# Side-chain changes in a minibinder against a PTS subunit IIA

## Sequences and site

Target, the PTS lactose/cellobiose transporter subunit IIA of Bombilactobacillus bombi: MNDKLVSIAMNIILHAGDARKLISEAGDNIANLQLNKAEKKLQSAHESILLAHKAQTNLLQKEANGENIPYSILFNHAQDTLMATTTEFNCTKQLIKLVKTFIKNKQEEDIK

Starting minibinder, 71 residues in three helices: SSEIDEFVDQQEDKMSKASDEAKRLLKIHLSSVIKILKEEIKKDEDEDEEEEEELIELFEKFIDVLKKMLQ

The predicted pose of the binder on its target:
Amino acid sequence: MNDKLVSIAMNIILHAGDARKLISEAGDNIANLQLNKAEKKLQSAHESILLAHKAQTNLLQKEANGENIPYSILFNHAQDTLMATTTEFNCTKQLIKLVKTFIKNKQEEDIK
Amino acid sequence: SSEIDEFVDQQEDKMSKASDEAKRLLKIHLSSVIKILKEEIKKDEDEDEEEEEELIELFEKFIDVLKKMLQ
């Protein structure tokens, strides 16, 4: 049993899961127009994503052997989780930009 | 085995510090991997059957720990 490979894959999933919680909370902040809070939550989520990426890099180096088929299933789940979380992060960042643009355009229209 | 139990103990602190969302996500993925590994053993196409059985035992123990933490 390759304990290091299992530990790395679990770390990816756990860090991605922590990031997903923070991203969800940022979404709640956006819904309440608390954009500064949303950005702070995304900064914390980004730190968790970076930890997951660091673990992913270590996993790829060990996987270069090519003989760990049972572990490839767990690794695929971990990589999919990180990719999904990264996408959620990027989408939430774009949502903040959209809301800021909408607020700015509304303010300019009201001045006219 | 005792090696599996020792590894589970080593990982408990890490799992306990993770958010409930992270714990649920890990449980879901481990459950999925167990299912796939059991299907691979049934096919009798995988020469690593003993290692797959050890992983299943390990992941079942992780799931039990996660269930207790999520109560």

The site was a largely helical face of the target, with nonpolar Val6, Met10, Ile13, Leu14, Ile73 and Leu74 lying among polar Ser7, Asn11, Asp18, His77 and Thr81. The binder's first helix lay along the target's N-terminal helix, its second ran from target Lys21 to Pro70, and its third reached target Met1 and Tyr71.

All structures and binding effects described here were computed, and none was measured. Each candidate was made from the working design, the best so far, and replaced it only if predicted to bind better.

## Around target Met10

Gln11→Asp in the binder was expected to lower affinity sharply. Gln11, on the first helix, had only grazed target Ser7 and Met10, yet with aspartate no reliable complex was modelled. A short, charged side chain may be poorly tolerated so near the methionine.

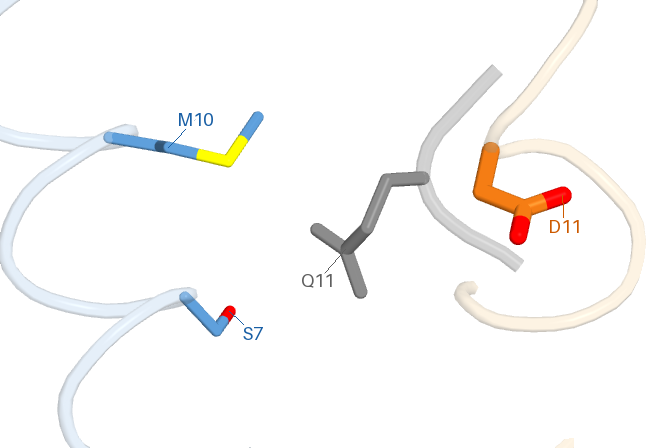
Gln11→Asp laid onto the earlier pose beside target Ser7 and Met10, with the old side chain gray, the new one orange and target residues blue. The close-ups each come from a single predicted structure, whose polar contacts are dashed; the description keeps to bonds found in a majority of the models.

With Ser32→Tyr + Leu58→Ala, predicted affinity fell steeply. On the second helix, Tyr32 rested against target His77, which serine had hardly reached, but binder His29 lost its hydrogen bond to that histidine and binder Val33 its contact with it. On the third, Ala58 kept leucine's contact with target Met1 but not with Val6. Either the added bulk or the lost cover could have been responsible.

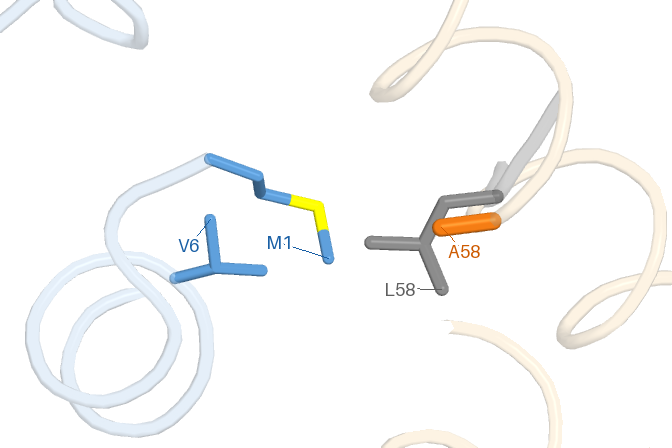
Leu58→Ala with target Met1 and Val6.

The Phe62→Tyr variant, modelled with the target, appeared a much weaker binder. Both rings, on the third helix, lay against target Met10. With tyrosine, binder Gln11 gained a hydrogen bond to target Ser7, but binder Phe7 left target Val6 and binder Lys14 left target Asn11. The added hydroxyl perhaps fitted badly in these nonpolar surroundings and disturbed the first helix.

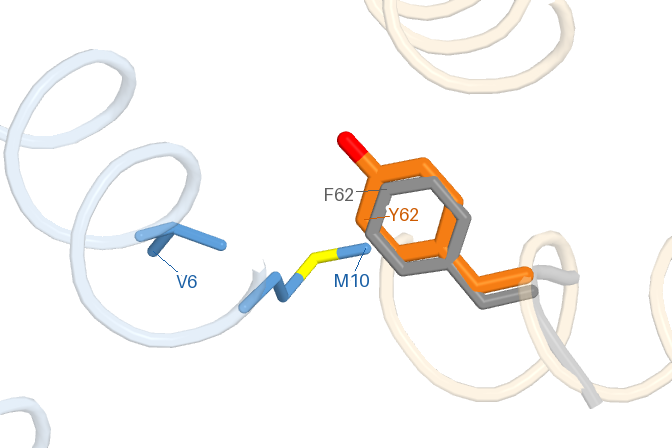
Phe62→Tyr with target Val6 and Met10.

Predicted affinity after Met15→Lys + Glu52→Arg was greatly reduced. Met15, on the first helix, had touched target Met10, and Glu52, on the third, target Pro70. The candidate had no dependable pose. Both changes brought positive charge to nonpolar partners, a plausible cost that could not be apportioned between them.

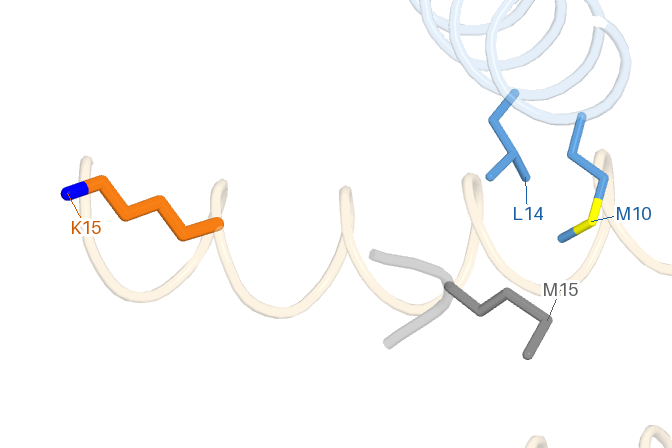
Met15→Lys laid onto the earlier pose near target Met10 and Leu14.

Phe62→Ile was expected to raise affinity, and this candidate became the working design. Isoleucine met target Met10 just as phenylalanine had, so the contacts alone did not explain the gain. Taken with the tyrosine result, it suggested that a compact aliphatic side chain fitted here more easily than a ring.

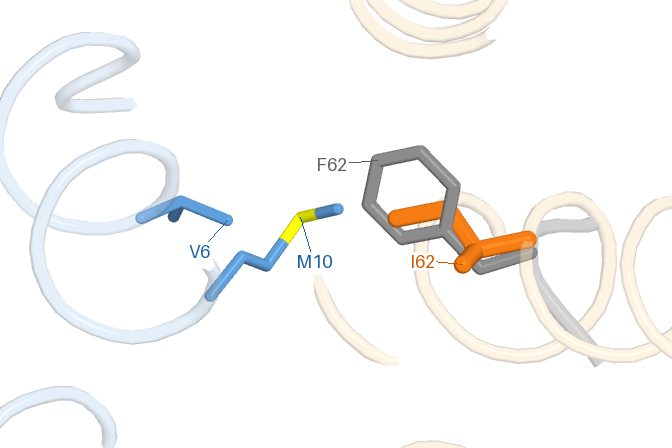
Phe62→Ile with target Val6 and Met10.

## The Ile13–Leu14 surface and the target's N-terminus

With Lys14→Ala + Leu55→Met, computed affinity dropped far below that of the working design, and no convincing pose remained. Lys14, on the first helix, had hydrogen-bonded to target Ser7 and Asn11 while lying against target Leu14. Leu55, on the third, had touched target Met1, Pro70 and Tyr71. Alanine could not supply lysine's bonds, although the methionine may also have contributed.

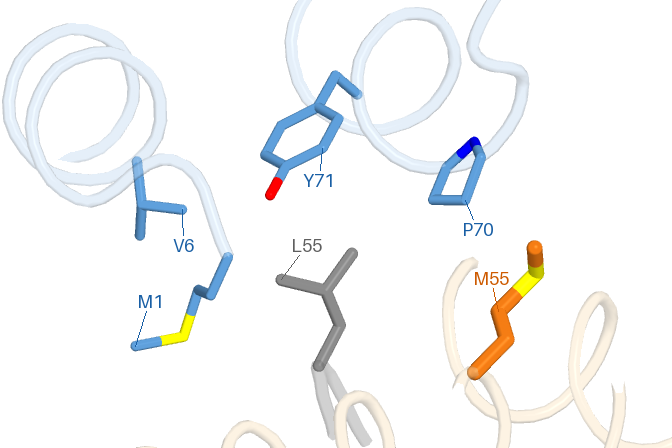
Leu55→Met laid onto the earlier pose among target Met1, Val6, Pro70 and Tyr71.

In the modelled complex, the Leu25→Phe variant seemed a far weaker binder. Leucine, on the second helix, had lain against target Ile13 and Thr81. The ring kept Thr81 but exchanged Ile13 for target Ala16, Gly17 and Arg20, while binder Lys14 lost hold of target Asn11 and Leu14. The wider reach apparently did not compensate for the original fit.

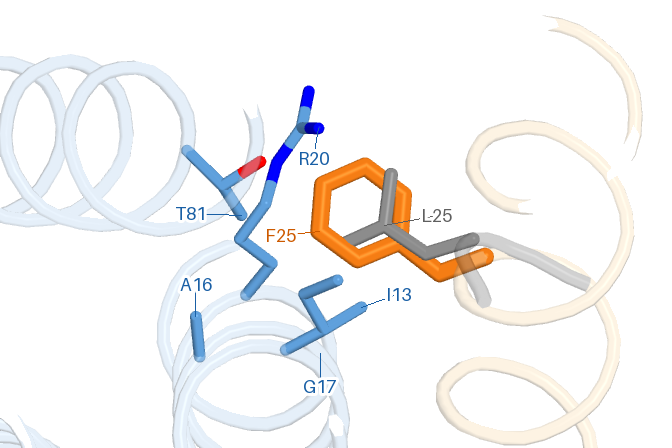
Leu25→Phe with target Ile13, Ala16, Gly17, Arg20 and Thr81.

After Leu26→Tyr, predicted affinity was heavily reduced. This second-helix position faced target Met10, Ile13 and Leu14 with either side chain, but with tyrosine present, binder Ile62 no longer reached Met10. The larger residue probably crowded a closely fitted nonpolar cluster.

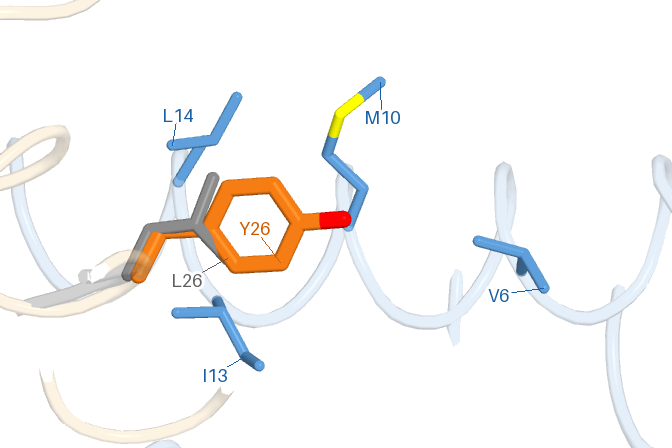
Leu26→Tyr with target Val6, Met10, Ile13 and Leu14.

Glu51→Thr + Leu58→Ala, both on the third helix, were expected to weaken binding greatly. Glu51 had lain against target Tyr71 and hydrogen-bonded to it, and Leu58 had covered target Met1 and Val6. With both shortened, the binder could not be placed with confidence. Ala58 had now appeared in two poor candidates, though never alone.

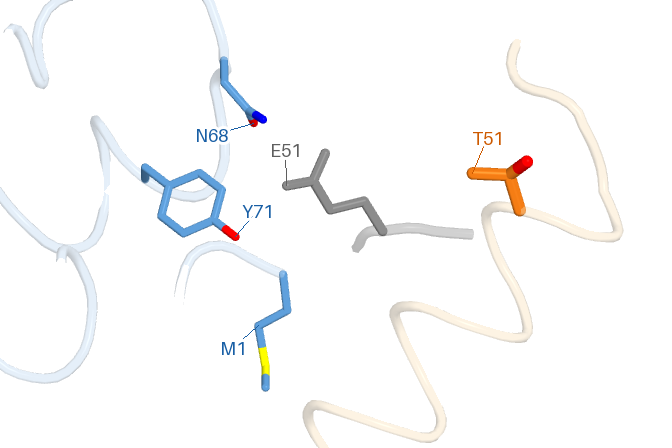
Glu51→Thr laid onto the earlier pose near target Met1, Asn68 and Tyr71.

With Phe7→Trp + Lys23→Gly, predicted affinity fell a long way, and the pose became uncertain. Phe7, on the first helix, had sat against target Asp3, Val6 and Ser7, whereas Lys23, on the second, had only brushed target Leu14. Tryptophan may have been too large, or glycine may have loosened its helix.

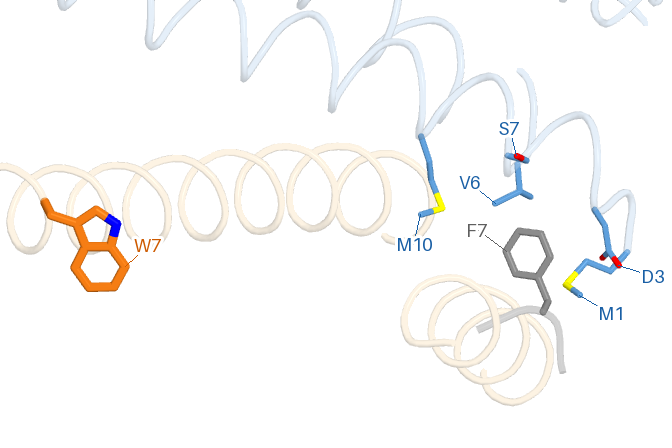
Phe7→Trp laid onto the earlier pose beside target Met1, Asp3, Val6, Ser7 and Met10.

## The loop at target Asp18 and the second helix

The Ser19→Tyr + Leu30→Phe variant was modelled as a much poorer binder, with no trustworthy pose. Ser19, in the loop between the first two helices, had hydrogen-bonded to target Asp18 through both backbone and side chain, and had touched target Lys21. Leu30, on the second helix, had scarcely met target Leu74. Either position may have lacked room for a ring.

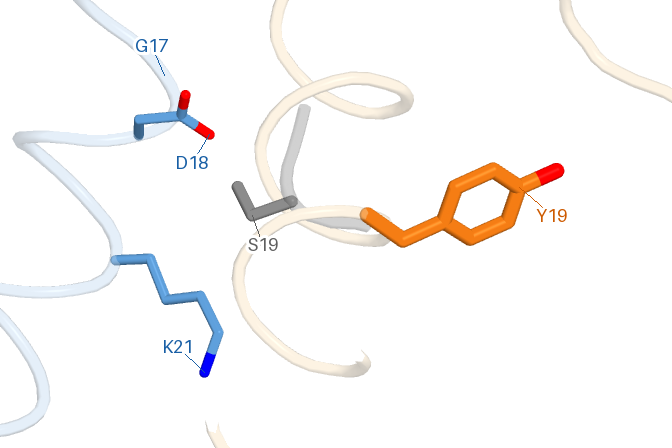
Ser19→Tyr laid onto the earlier pose beside target Gly17, Asp18 and Lys21.

Affinity after Leu26→Val + Ile62→Lys was predicted to be much lower, and again no credible complex emerged. Both original residues had contacted target Met10, with Leu26 also covering target Ile13 and Leu14. Shortening one and charging the other presumably undermined the same nonpolar cluster.

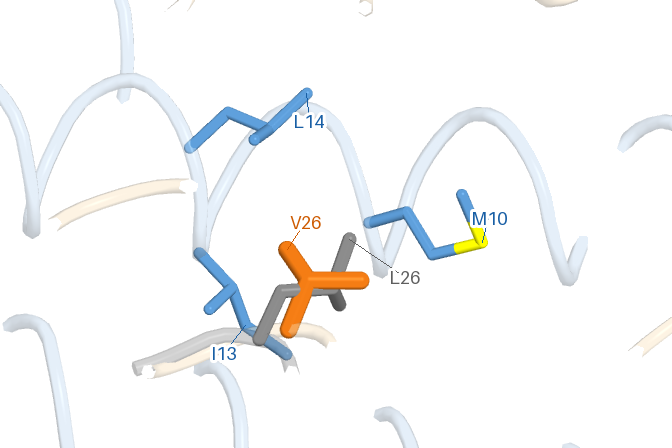
Leu26→Val with target Met10, Ile13 and Leu14.

Ile4→Val + Leu30→Ile in the binder were expected to lower affinity. Val4, on the first helix, gave up a faint contact with target Met1, and Ile30 remained as marginal to target Leu74 as leucine had been. Binder Gln11 gained a hydrogen bond to target Ser7, but binder Lys14 lost its bond to target Asn11 and its contact with Leu14, and binder Leu37 left target Pro70. Any effect of these conservative changes thus seemed indirect.

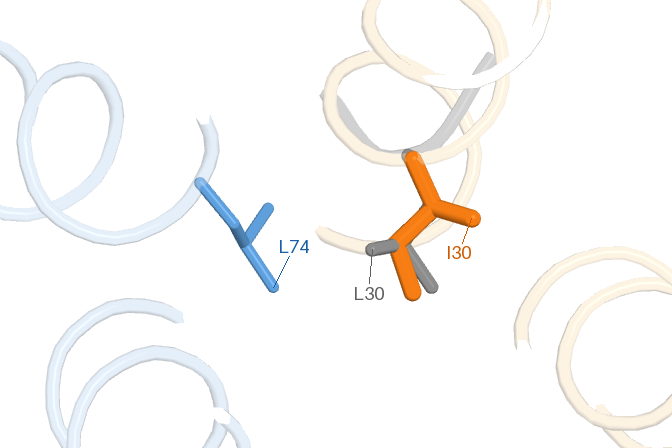
Leu30→Ile with target Leu74.

## The rim near target Met1 and His77

With Glu39→Gly + Leu55→Glu, predicted affinity rose, and both changes passed into the working design. Position 39, on the second helix, made no lasting target contact before or after. Glu55 abandoned leucine's contacts with target Met1, Pro70 and Tyr71 and only skimmed target Val6.

The neighbouring contacts shifted as well. Binder Glu51 left target Tyr71 to hydrogen-bond with the backbone of target Met1, and binder Leu37 left target Pro70. Binder Phe59 gained target Val6, and binder Leu30 settled against target Leu74. The binder may have seated better on the nonpolar centre once released from this rim, but neither change was tested alone.

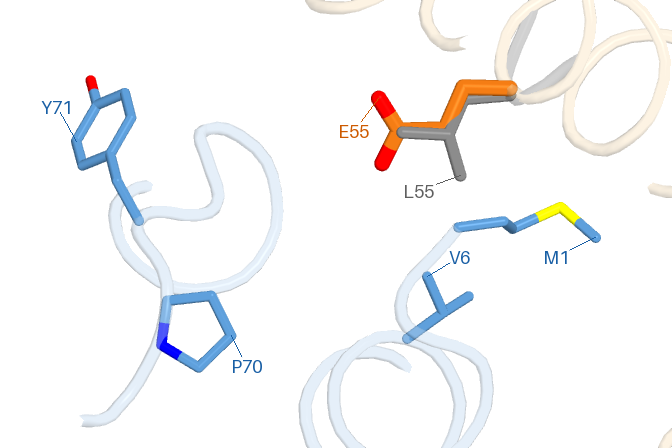
Leu55→Glu with target Met1, Val6, Pro70 and Tyr71.

The Asp13→Pro + Ser32→Trp variant appeared, in the model, to bind more weakly. Position 13 had no steady target contact with either residue, and Trp32, like serine, hardly met target His77. Binder Lys14 lost its hydrogen bond to target Asn11, and binder His29 lay less closely against target His77. Proline could have distorted the first helix, while tryptophan added bulk without a new contact.

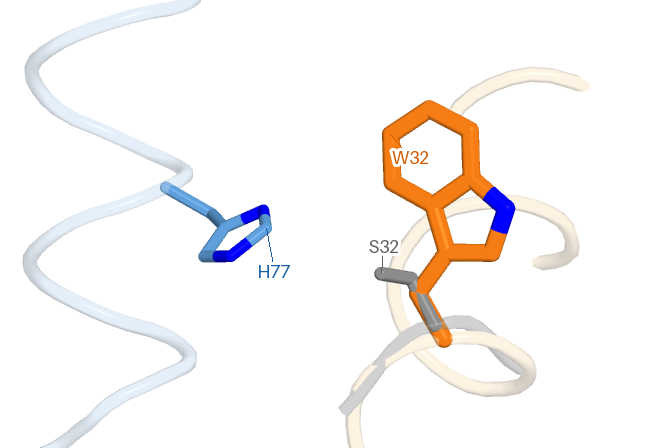
Ser32→Trp with target His77.

## Along the target helix from Ser7 to Lys21

Following Lys14→Ala + Leu25→Asp, predicted affinity was reduced. Ala14 lost the hydrogen bonds to target Ser7 and Asn11 and only grazed target Asn11 and Leu14. Asp25 traded contact with target Ile13 and Thr81 for a salt bridge to target Arg20, and binder His29 again loosened against target His77. The new ion pair apparently did not repay these losses, although a pose survived without lysine.

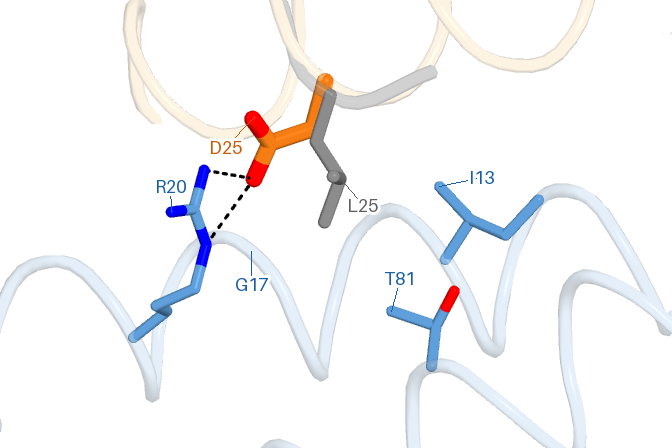
Leu25→Asp with target Ile13, Gly17, Arg20 and Thr81.

Ser19→Ile was expected to lower affinity drastically, leaving no reliable pose. This change isolated the loop serine that had bonded to target Asp18 and touched target Lys21. Isoleucine has no hydroxyl for the carboxylate, and its branched bulk may also have hindered the backbone bond. A need for a small polar residue would fit the earlier tyrosine candidate too.

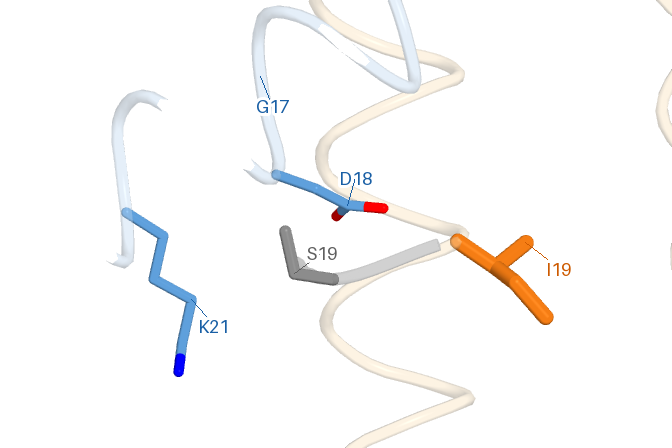
Ser19→Ile laid onto the earlier pose beside target Gly17, Asp18 and Lys21.

With Leu26→Phe, computed affinity fell. The ring retained contact with target Met10, Ile13 and Leu14, but binder Lys14 shifted toward Met10, losing target Leu14 and its hydrogen bonds to target Ser7 and Asn11. As with tyrosine, a ring here seemed to displace a neighbour.

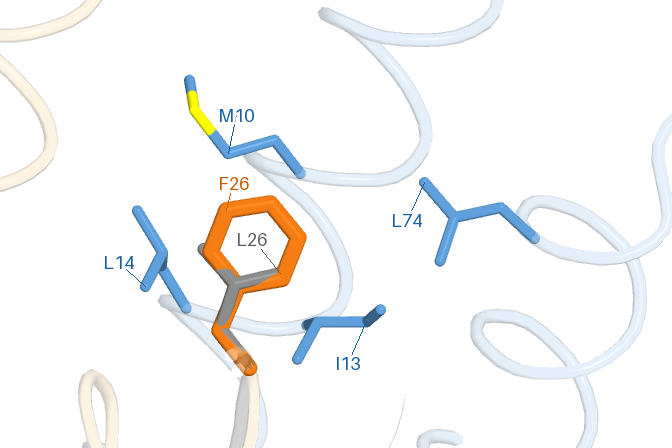
Leu26→Phe with target Met10, Ile13, Leu14 and Leu74.

## The interface as a whole

The best design carried Glu39→Gly + Leu55→Glu + Phe62→Ile. Its interface was modelled with confidence, and it was predicted to bind far better than the starting design.

Final sequence: SSEIDEFVDQQEDKMSKASDEAKRLLKIHLSSVIKILKGEIKKDEDEDEEEEEEEIELFEKIIDVLKKMLQ

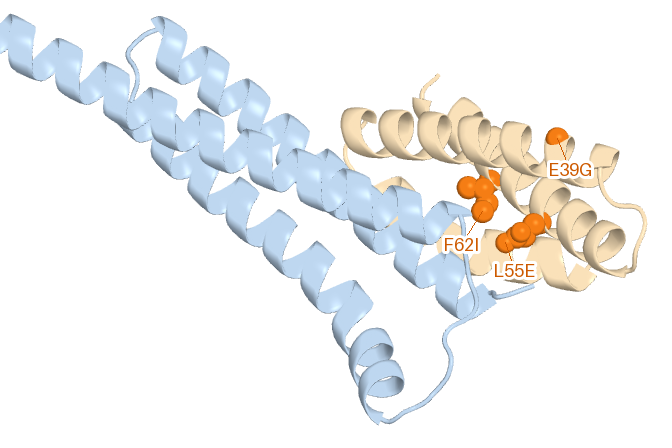
The final complex, with the target pale blue, the binder pale orange and the side chains that differ from the start as orange spheres.

The predictions favored close aliphatic cover of target Met10, Ile13 and Leu14, supplied by leucine at binder positions 25 and 26 and isoleucine at 62, alongside Met15. Binder Phe7, Leu58 and Phe59 covered target Val6, while Leu30, Val33 and Ile36 lay over target Ile73 and Leu74, although none of these was changed alone.

Around this centre, the favored design had a small hydroxyl residue at binder position 19 for target Asp18, and long polar side chains, Gln11 and Lys14, for target Ser7 and Asn11. Binder His29, never varied, bonded to target His77 and Thr81, and binder Glu51 to the backbone of target Met1. Contact with target Pro70 and Tyr71 appeared dispensable.

The predictions argued against rings at binder positions 25, 26 and 62, aspartate at 11, and bulk at 19. Less certainly, since the evidence came from paired changes, they also disfavored charge at 15 or 62, large residues at 32, and shortening of Lys14 or Leu58.